The starting design is a 69-residue helical minibinder modelled against a bacterial protein of the Hsp20/alpha crystallin family.

Target sequence: MSEFDDLETEIRKLKERMNKLLNNYSEYKTESMEETEWSPDIDILEDKDYIIVILDIPGISVNDIDTTITGNLLQIKGERKRRASREDENYHFIGRKYGSFNRNIELPTQIDVENIKAVYKDGVLTIKLPKLEKIKSERLRIELT

Starting design: SNLTPEQQKAFDEGFAAVADIMRRFLAVARGYIRETGRLSPRQQRIYDNAVSFFLEMMPEHRRYLALAQ

Structure prediction before any mutation:
């Protein structure tokens, strides 16, 4: 068994323990811990001043993409909905990935969150992250343009 | 909320375990990426779901750990 698979088992057991503990004391919902259905592929580039993250996520409204950063962890979440079928249409094959998606990226350095730029154009999300000297741990929503 | 000492201890131990597993998991994932350039599709889904779990726990254990390193 790989070290990766052993840790997955530990995480699953810990999830169960934490869900039980949290359900006893608060309205903290376990629904936020549901598994997403797919993870978009990415490119990560770095130059002197910036980290640049590029994702192909075509066919999604910009309003359905949620991009957040917590410390050095960048998270991109959203959903790609299947096209509503007309009465005279039948699928012969479904090859595109649909449903909720999630991609998490551990950035190699700390980010100046006040100056992040993100553009979604032609189905490609491009996030330009300026490097920072100090560490921040608060979860912040990234604005899309 | 008001917690008993036993309840507080259970939360403290749980969040400490989350932080410990997160650090170990990210280190293992970095090793796979360094060696092969990327996680497999299966490994990537496991990674993304694990990180989402860790992020959901983060507000509950900020007093125990600095998560940005």
């Amino acid at each position: 068994m790989s070290e990766f698979d052993d840790l997955e088992t530990e995480i699953r057991k810990l999830k169960e323990r934490m869900n039980k503990l949290l359900n006893n004391y608060s309205e903290y919902k376990t629904e936020s811990m549901e598994e997403t259905e797919w993870s978009p592929d990415i490119d990560i580039l770095e130059d002197k001043d910036y980290i640049i993250v590029i994702l192909d996520i075509p066919g999604i409204s910009v309003n359905d993409i949620d991009t957040t950063i917590t410390g050095n962890l960048l998270q991109i979440k959203g959903e790609r909905k299947r096209r509503a079928s007309r009465e005279d249409e039948n699928y012969h094959f479904i090859g595109r990935k649909y449903g909720s998606f999630n991609r998490n990226i551990e950035l190699p350095t700390q980010i100046d969150v006040e100056n992040i730029k993100a553009v979604y154009k032609d189905g490609v999300l491009t996030i330009k992250l300026p490097k920072l000297e100090k560490i921040k741990s608060e979860r912040l929503r990234i604005e899309l343009t | 909320s008001n917690l008993t000492p036993e309840q507080q201890k259970a939360f403290d131990e749980g969040f400490a375990a989350v932080a410990d597993i997160m650090r170990r998991f990210l280190a293992v994932a970095r090793g796979y990426i360094r060696e092969t350039g990327r996680l497999s599709p299966r490994q990537q889904r496991i990674y993304d779901n694990a990180v989402s779990f860790f992020l959901e726990m983060m507000p509950e254990h900020r007093r125990y750990l600095a998560l940005a390193q």

The binder's first two helices lie along a hydrophobic stripe on the target's N-terminal helix, running from F4 through I11 and M18 to L22. Binder helix 2 also meets the target's strands, around L73, Q75 and N102 to N104. All structures and binding effects described here are computed, and however plausible, none has been measured. Each round is compared with the baseline, the best design up to that point.

## Round 1: R30K and R42F

Binder R30, in helix 1, forms a salt bridge with target E106, while R42, in helix 2, pairs with target D5 and E8. The predicted effect of R30K with R42F is strongly negative, and the baseline stands. The variant cannot be placed reliably on the target. Lysine keeps its positive charge, whereas phenylalanine cannot pair with acidic residues, so R42F is the likelier cause, although it is not tested alone.

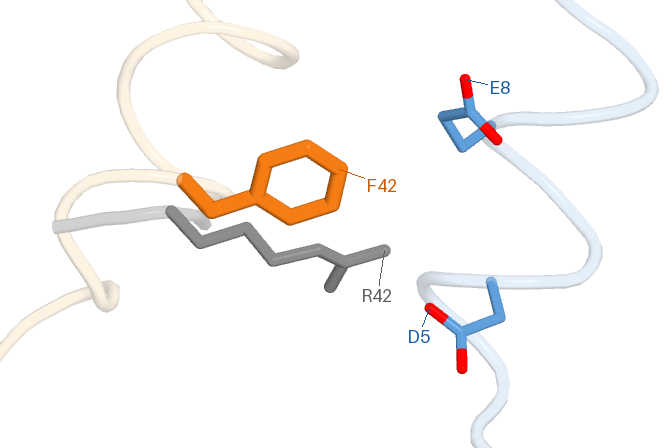
R42F beside target D5 and E8, with the old side chain in gray, the new one in orange and target residues in blue. Only one of the repeated predictions is pictured each time, with dashes for its possible hydrogen bonds; the description keeps to bonds found in a majority of the models.

## Round 2: Y47F

Y47F removes the hydroxyl from a helix 2 tyrosine that rests against target N104. The substitution is predicted to be neutral and is not kept. The ring still meets N104, suggesting that the hydroxyl adds little. Elsewhere, binder F11 loses target L22 and binder E56 loses its salt bridge to target R139, at no evident cost.

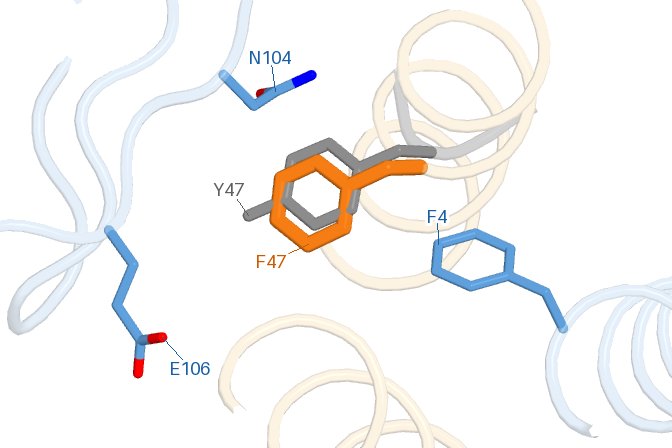
Y47F with target F4, N104 and E106.

## Round 3: M22G

M22G removes a helix 1 side chain that has no lasting contact with the target. The variant is expected to be a stronger binder and becomes the baseline. Glycine makes no steady contact either, and binder L55 loses target Q75. The contacts do not explain the gain, and glycine usually destabilizes a helix.

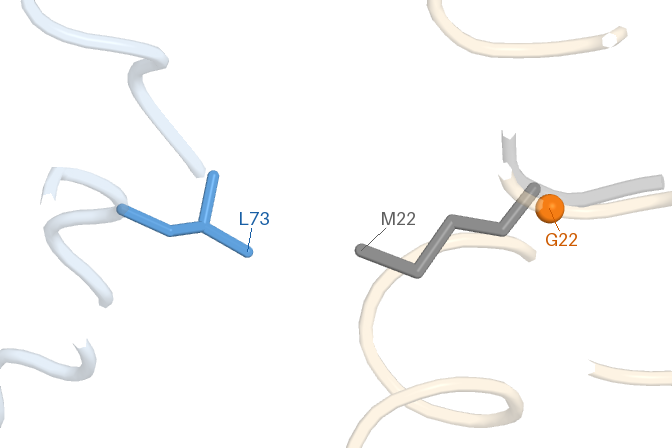
M22G with target L73.

## Round 4: F11L and L55I

Binder F11, in helix 1, lies against target L21, L22 and Y25, and binder L55, in helix 2, against T70 and L73 on the target's strands. Together, F11L and L55I are predicted to be beneficial, and both are carried forward.

L11 trades target L22 for Y28, while I55 adds target Q75. Binder L26 also gains contact with target E106. Both positions stay hydrophobic, so a better match of shape is a plausible reason, but neither substitution can be credited separately.

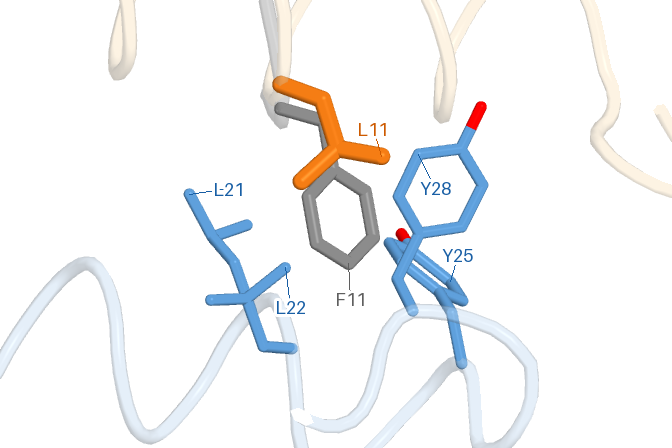
F11L among target L21, L22, Y25 and Y28.

## Round 5: Y47F

Y47F recurs on the updated baseline, where the binder's tyrosine still touches target N104. Predicted binding is essentially unchanged, and the tyrosine stays. Phenylalanine preserves the contact, so in both backgrounds the ring appears sufficient.

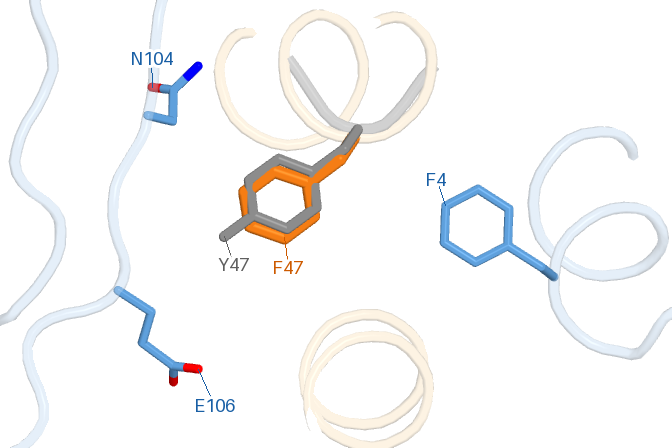
Y47F on the updated baseline, with target F4, N104 and E106.

## Round 6: E56N and M58N

Asparagine replaces both binder E56, a helix 2 residue that grazes target T30 and E31, and M58, a loop residue resting on target T70. A much weaker binder is expected, and the pair is dropped. N56 reaches target S32, but N58 has no stable partner, and binder L26, A50 and I55 each lose packing. Exchanging methionine for a short polar side chain may loosen this edge of the interface, though E56N could contribute.

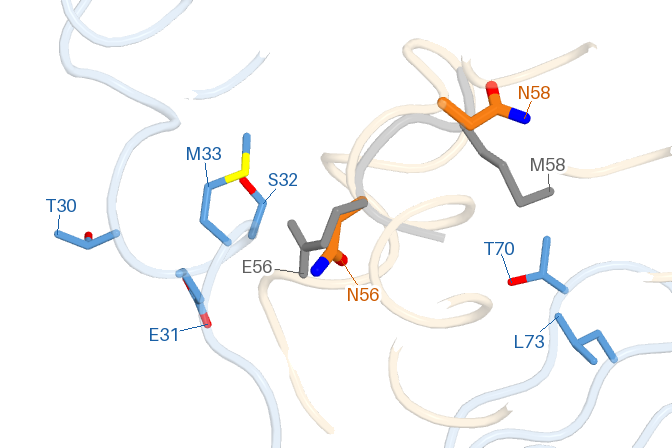
E56N and M58N with target T30 to M33, T70 and L73.

## Round 7: F25L and I55D

F25L shrinks a helix 1 residue that covers target F4, L7 and I11, and I55D puts a charge where the binder meets target T70, L73 and Q75. The combination is predicted to be highly deleterious and is discarded.

The binder shifts, L25 no longer reaches target I11, and D55 holds no steady contact. Burying a carboxylate beside a leucine is costly, and a smaller side chain covers less of the hydrophobic stripe. Either could account for the result.

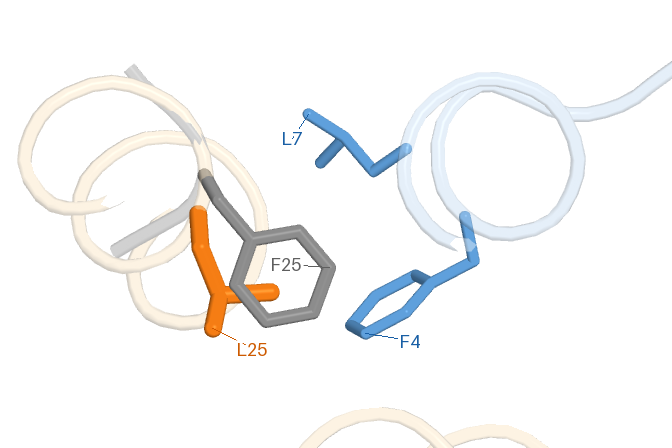
F25L with target F4 and L7, the old binder superimposed on the new pose.

## Round 8: S1P and L11V

S1P alters the binder's first residue, which only brushes target E27, and L11V shortens the side chain facing target L21, Y25 and Y28. The predicted effect is negligible, so the baseline is retained. P1 remains peripheral, while V11 keeps the leucine's partners and adds target L22. Position 11 seems to accept either aliphatic residue.

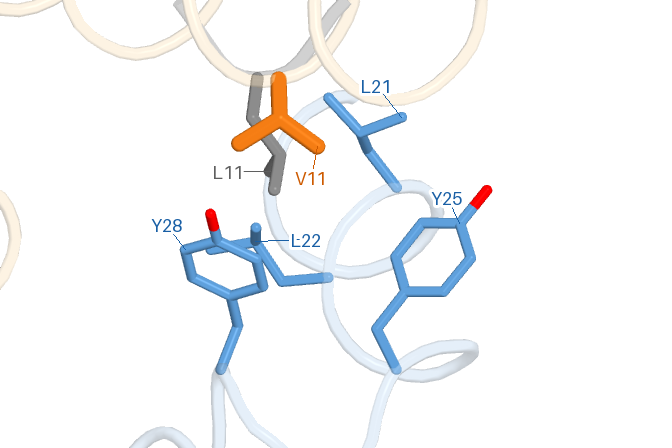
L11V among target L21, L22, Y25 and Y28.

## Round 9: Q8I and D48R

Binder Q8, in helix 1, has only marginal contact with target Y28. D48, in helix 2, hydrogen-bonds to target S39 and N104 and lies against N102 and R103. Q8I with D48R has a large negative predicted effect, and neither is kept.

The binder settles in a different position, with neither new residue steadily engaged. D48R is the more probable cause: arginine is likely too long for the aspartate's hydrogen-bond network, and it brings a like charge toward target R103.

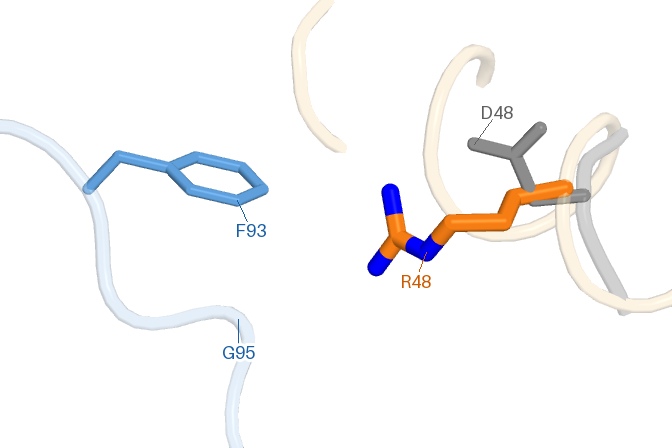
D48R with target F93 and G95, the old binder superimposed on the new pose.

## Round 10: Q7E and I46Y

Q7E adds a charge to a helix 1 residue touching target Y25, and I46Y enlarges a helix 2 residue touching target F4 and E8. The predicted effect is positive, making this variant the baseline.

E7 keeps the Y25 contact. Y46 retains its packing and adds hydrogen bonds to the backbone of target F4 and E8, while binder A29 and L39 also close in on F4. A snugger fit around the start of the target helix may explain the gain, although a contribution from Q7E cannot be excluded.

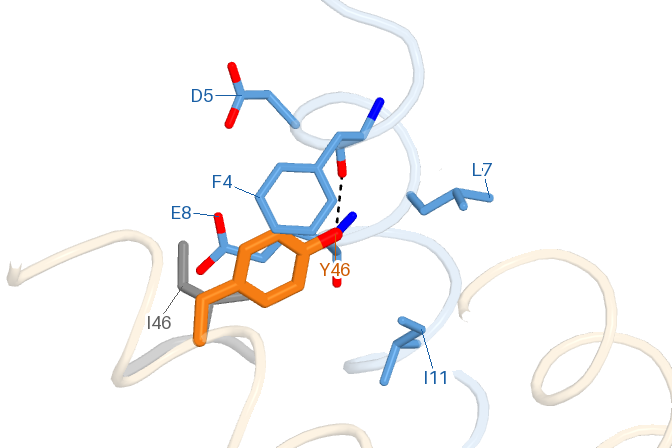
I46Y with target F4, D5, L7, E8 and I11.

## Round 11: F53K and Y64M

Binder F53, in helix 2, sits among target I11, L14, K15, M18 and M33, and Y64, in helix 3, leans on target R139. With F53K and Y64M, the design is expected to be a far weaker binder and is set aside. No dependable model of the complex emerges. Placing a charged lysine in a largely hydrophobic pocket is the likely problem, though the share of Y64M is unknown.

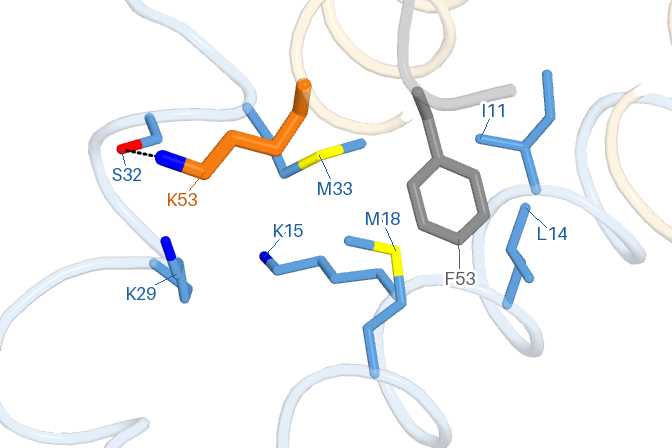
F53K with target residues including I11, L14, K15, M18 and M33.

## Round 12: L11F and F15I

In helix 1, L11F restores the original phenylalanine where leucine contacts target L21, Y25 and Y28, and F15I removes a ring lying on target M18 and Y28. The pair is predicted to be strongly deleterious, leaving the baseline unchanged.

F11 now meets M18 and Y28, giving up L21 and Y25, while I15 scarcely reaches M18. Moving the ring one helical turn apparently fails to reproduce the packing, but the two effects cannot be separated.

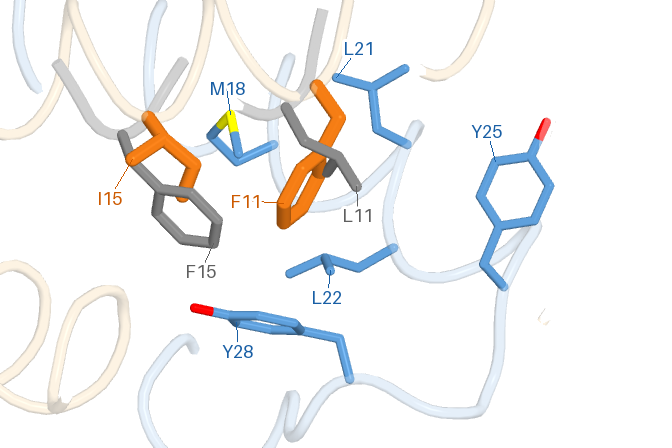
L11F and F15I with target M18, L21, L22, Y25 and Y28.

## Round 13: V51L

V51L adds one carbon to a helix 2 side chain set against target L73 and N104. Its predicted effect is sharply negative, and valine is retained. Leucine touches the same residues, but along helix 1, binder L11, A17 and I21 lose target L21, L14 and E10, respectively. The extra bulk may change how the binder seats, with consequences well beyond the substituted site.

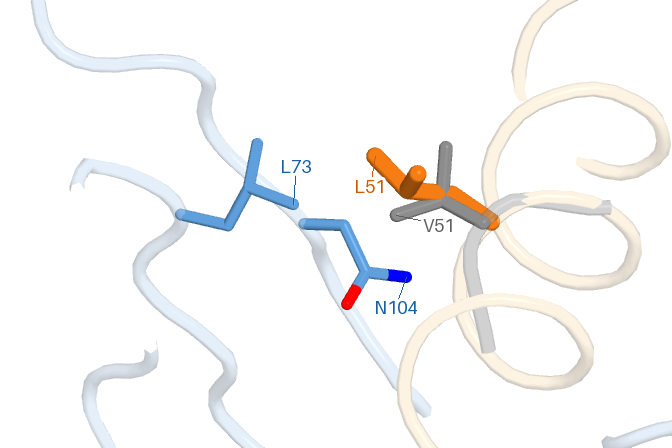
V51L against target L73 and N104.

## Round 14: E13D

E13D shortens an acidic helix 1 residue at the fringe of the interface, near target R17. The change is predicted to be neutral and is not adopted. Aspartate has the same charge and the same glancing contact, consistent with a position where length matters little.

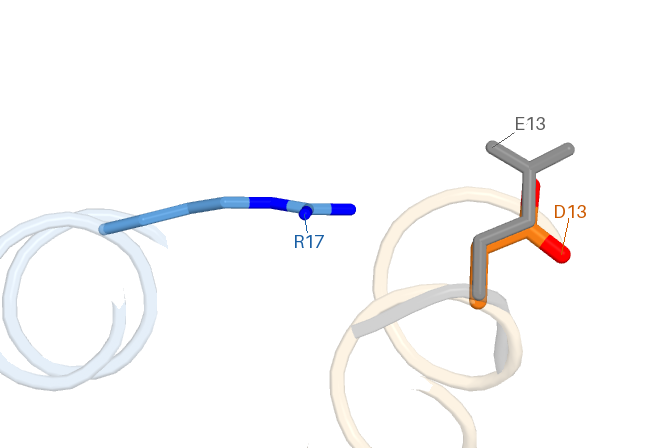
E13D near target R17.

## Round 15: R30E and N49S

R30E reverses the charge of the binder arginine paired with target E106. N49S shortens a helix 2 residue that rests on target E35 and hydrogen-bonds to T36. The variant is expected to be a much weaker binder and is rejected.

Its position on the target is too uncertain to assign contacts. Repulsion from E106 and loss of the T36 hydrogen bonds are both plausible causes. As in round 1, the R30 substitution has a companion, so the arginine's own importance is unresolved.

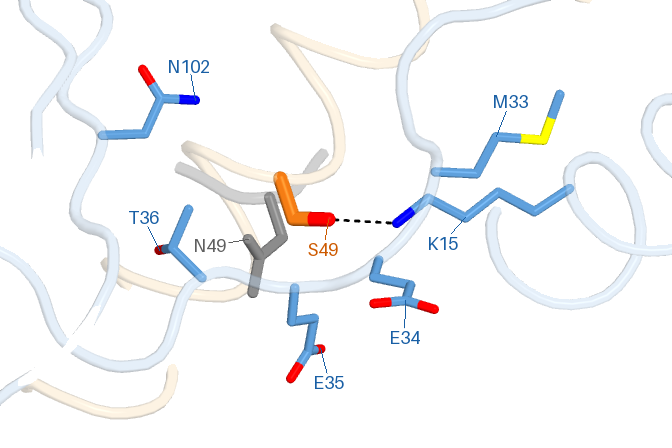
N49S with target K15, M33 to T36 and N102.

## Round 16: V51A

V51A trims the binder valine that contacts target L73 and N104 to a methyl side chain. This is predicted to be severely deleterious, and the baseline holds. No reliable bound arrangement is found. Alanine probably leaves a gap where leucine crowds the site, which suggests a narrow tolerance for size and shape.

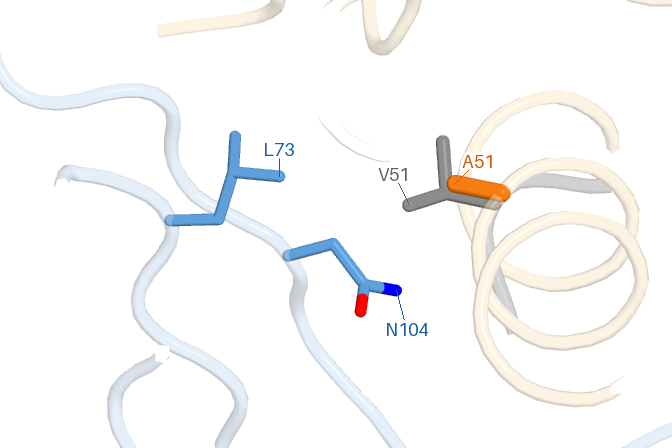
V51A with target L73 and N104.

## Round 17: I55F

I55F introduces a ring where the binder's isoleucine touches target L73 and Q75. The predicted effect is negative and large, so isoleucine stays. F55 keeps both contacts and adds target T70, but binder A17, I21 and L26 lose target L14, E10 and E106, respectively. As with V51L, added bulk against the strands may disturb the seating of helix 1, outweighing any local gain.

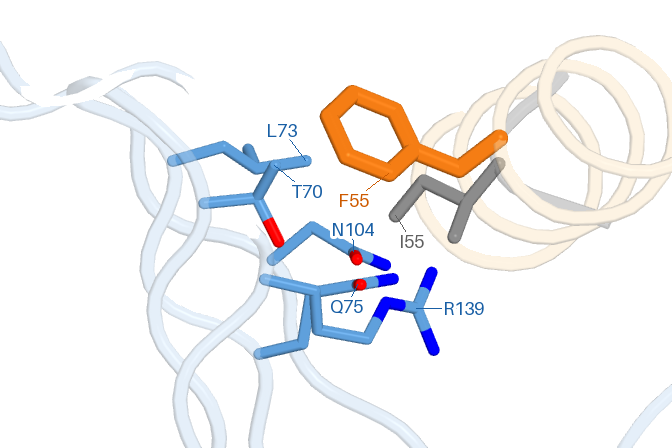
I55F with target T70, L73, Q75, N104 and R139.

## The final design and what the predictions favor

The best design is the baseline from round 10, carrying Q7E, F11L, M22G, I46Y and L55I. It is expected to be a far stronger binder than the starting design, and its interface is modelled with confidence.

Final design: SNLTPEEQKALDEGFAAVADIGRRFLAVARGYIRETGRLSPRQQRYYDNAVSFFIEMMPEHRRYLALAQ

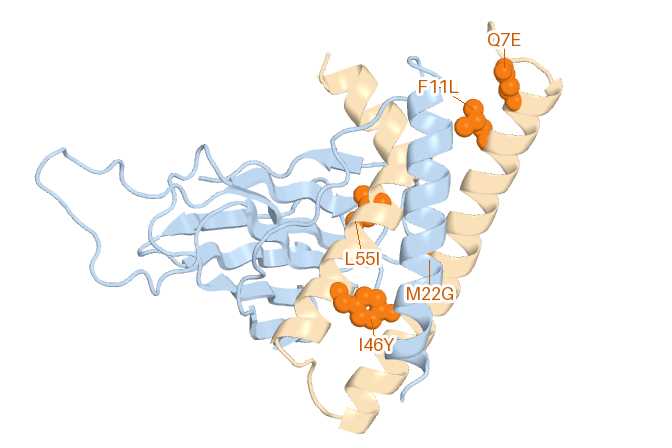
The final complex, with the target in pale blue, the binder in pale orange and side chains that differ from the start as orange spheres.

Along the target's N-terminal helix, the predictions favor continuous hydrophobic cover. Binder F15, F25 and F53 supply aromatic rings, position 11 accepts leucine or valine, and Y46 combines packing with hydrogen bonds to the target backbone. These preferences are inferred from paired substitutions. Glycine at binder position 22 is favored over methionine on its own, for no reason apparent in the contacts.

Against the target's strands, the predictions favor a close fit: valine at binder position 51, an aliphatic residue such as isoleucine at 55, and tyrosine or phenylalanine at 47. Nearby, the favored designs keep binder D48 and N49 for hydrogen bonds, methionine at 58, and R30 and R42 opposite target E106 and E8. The changes to avoid, on this computed evidence, are adding charge at hydrophobic positions 53 and 55, removing or reversing complementary charges, shrinking the aromatic residues at 15 and 25, enlarging position 55 to a ring, and resizing V51 in either direction.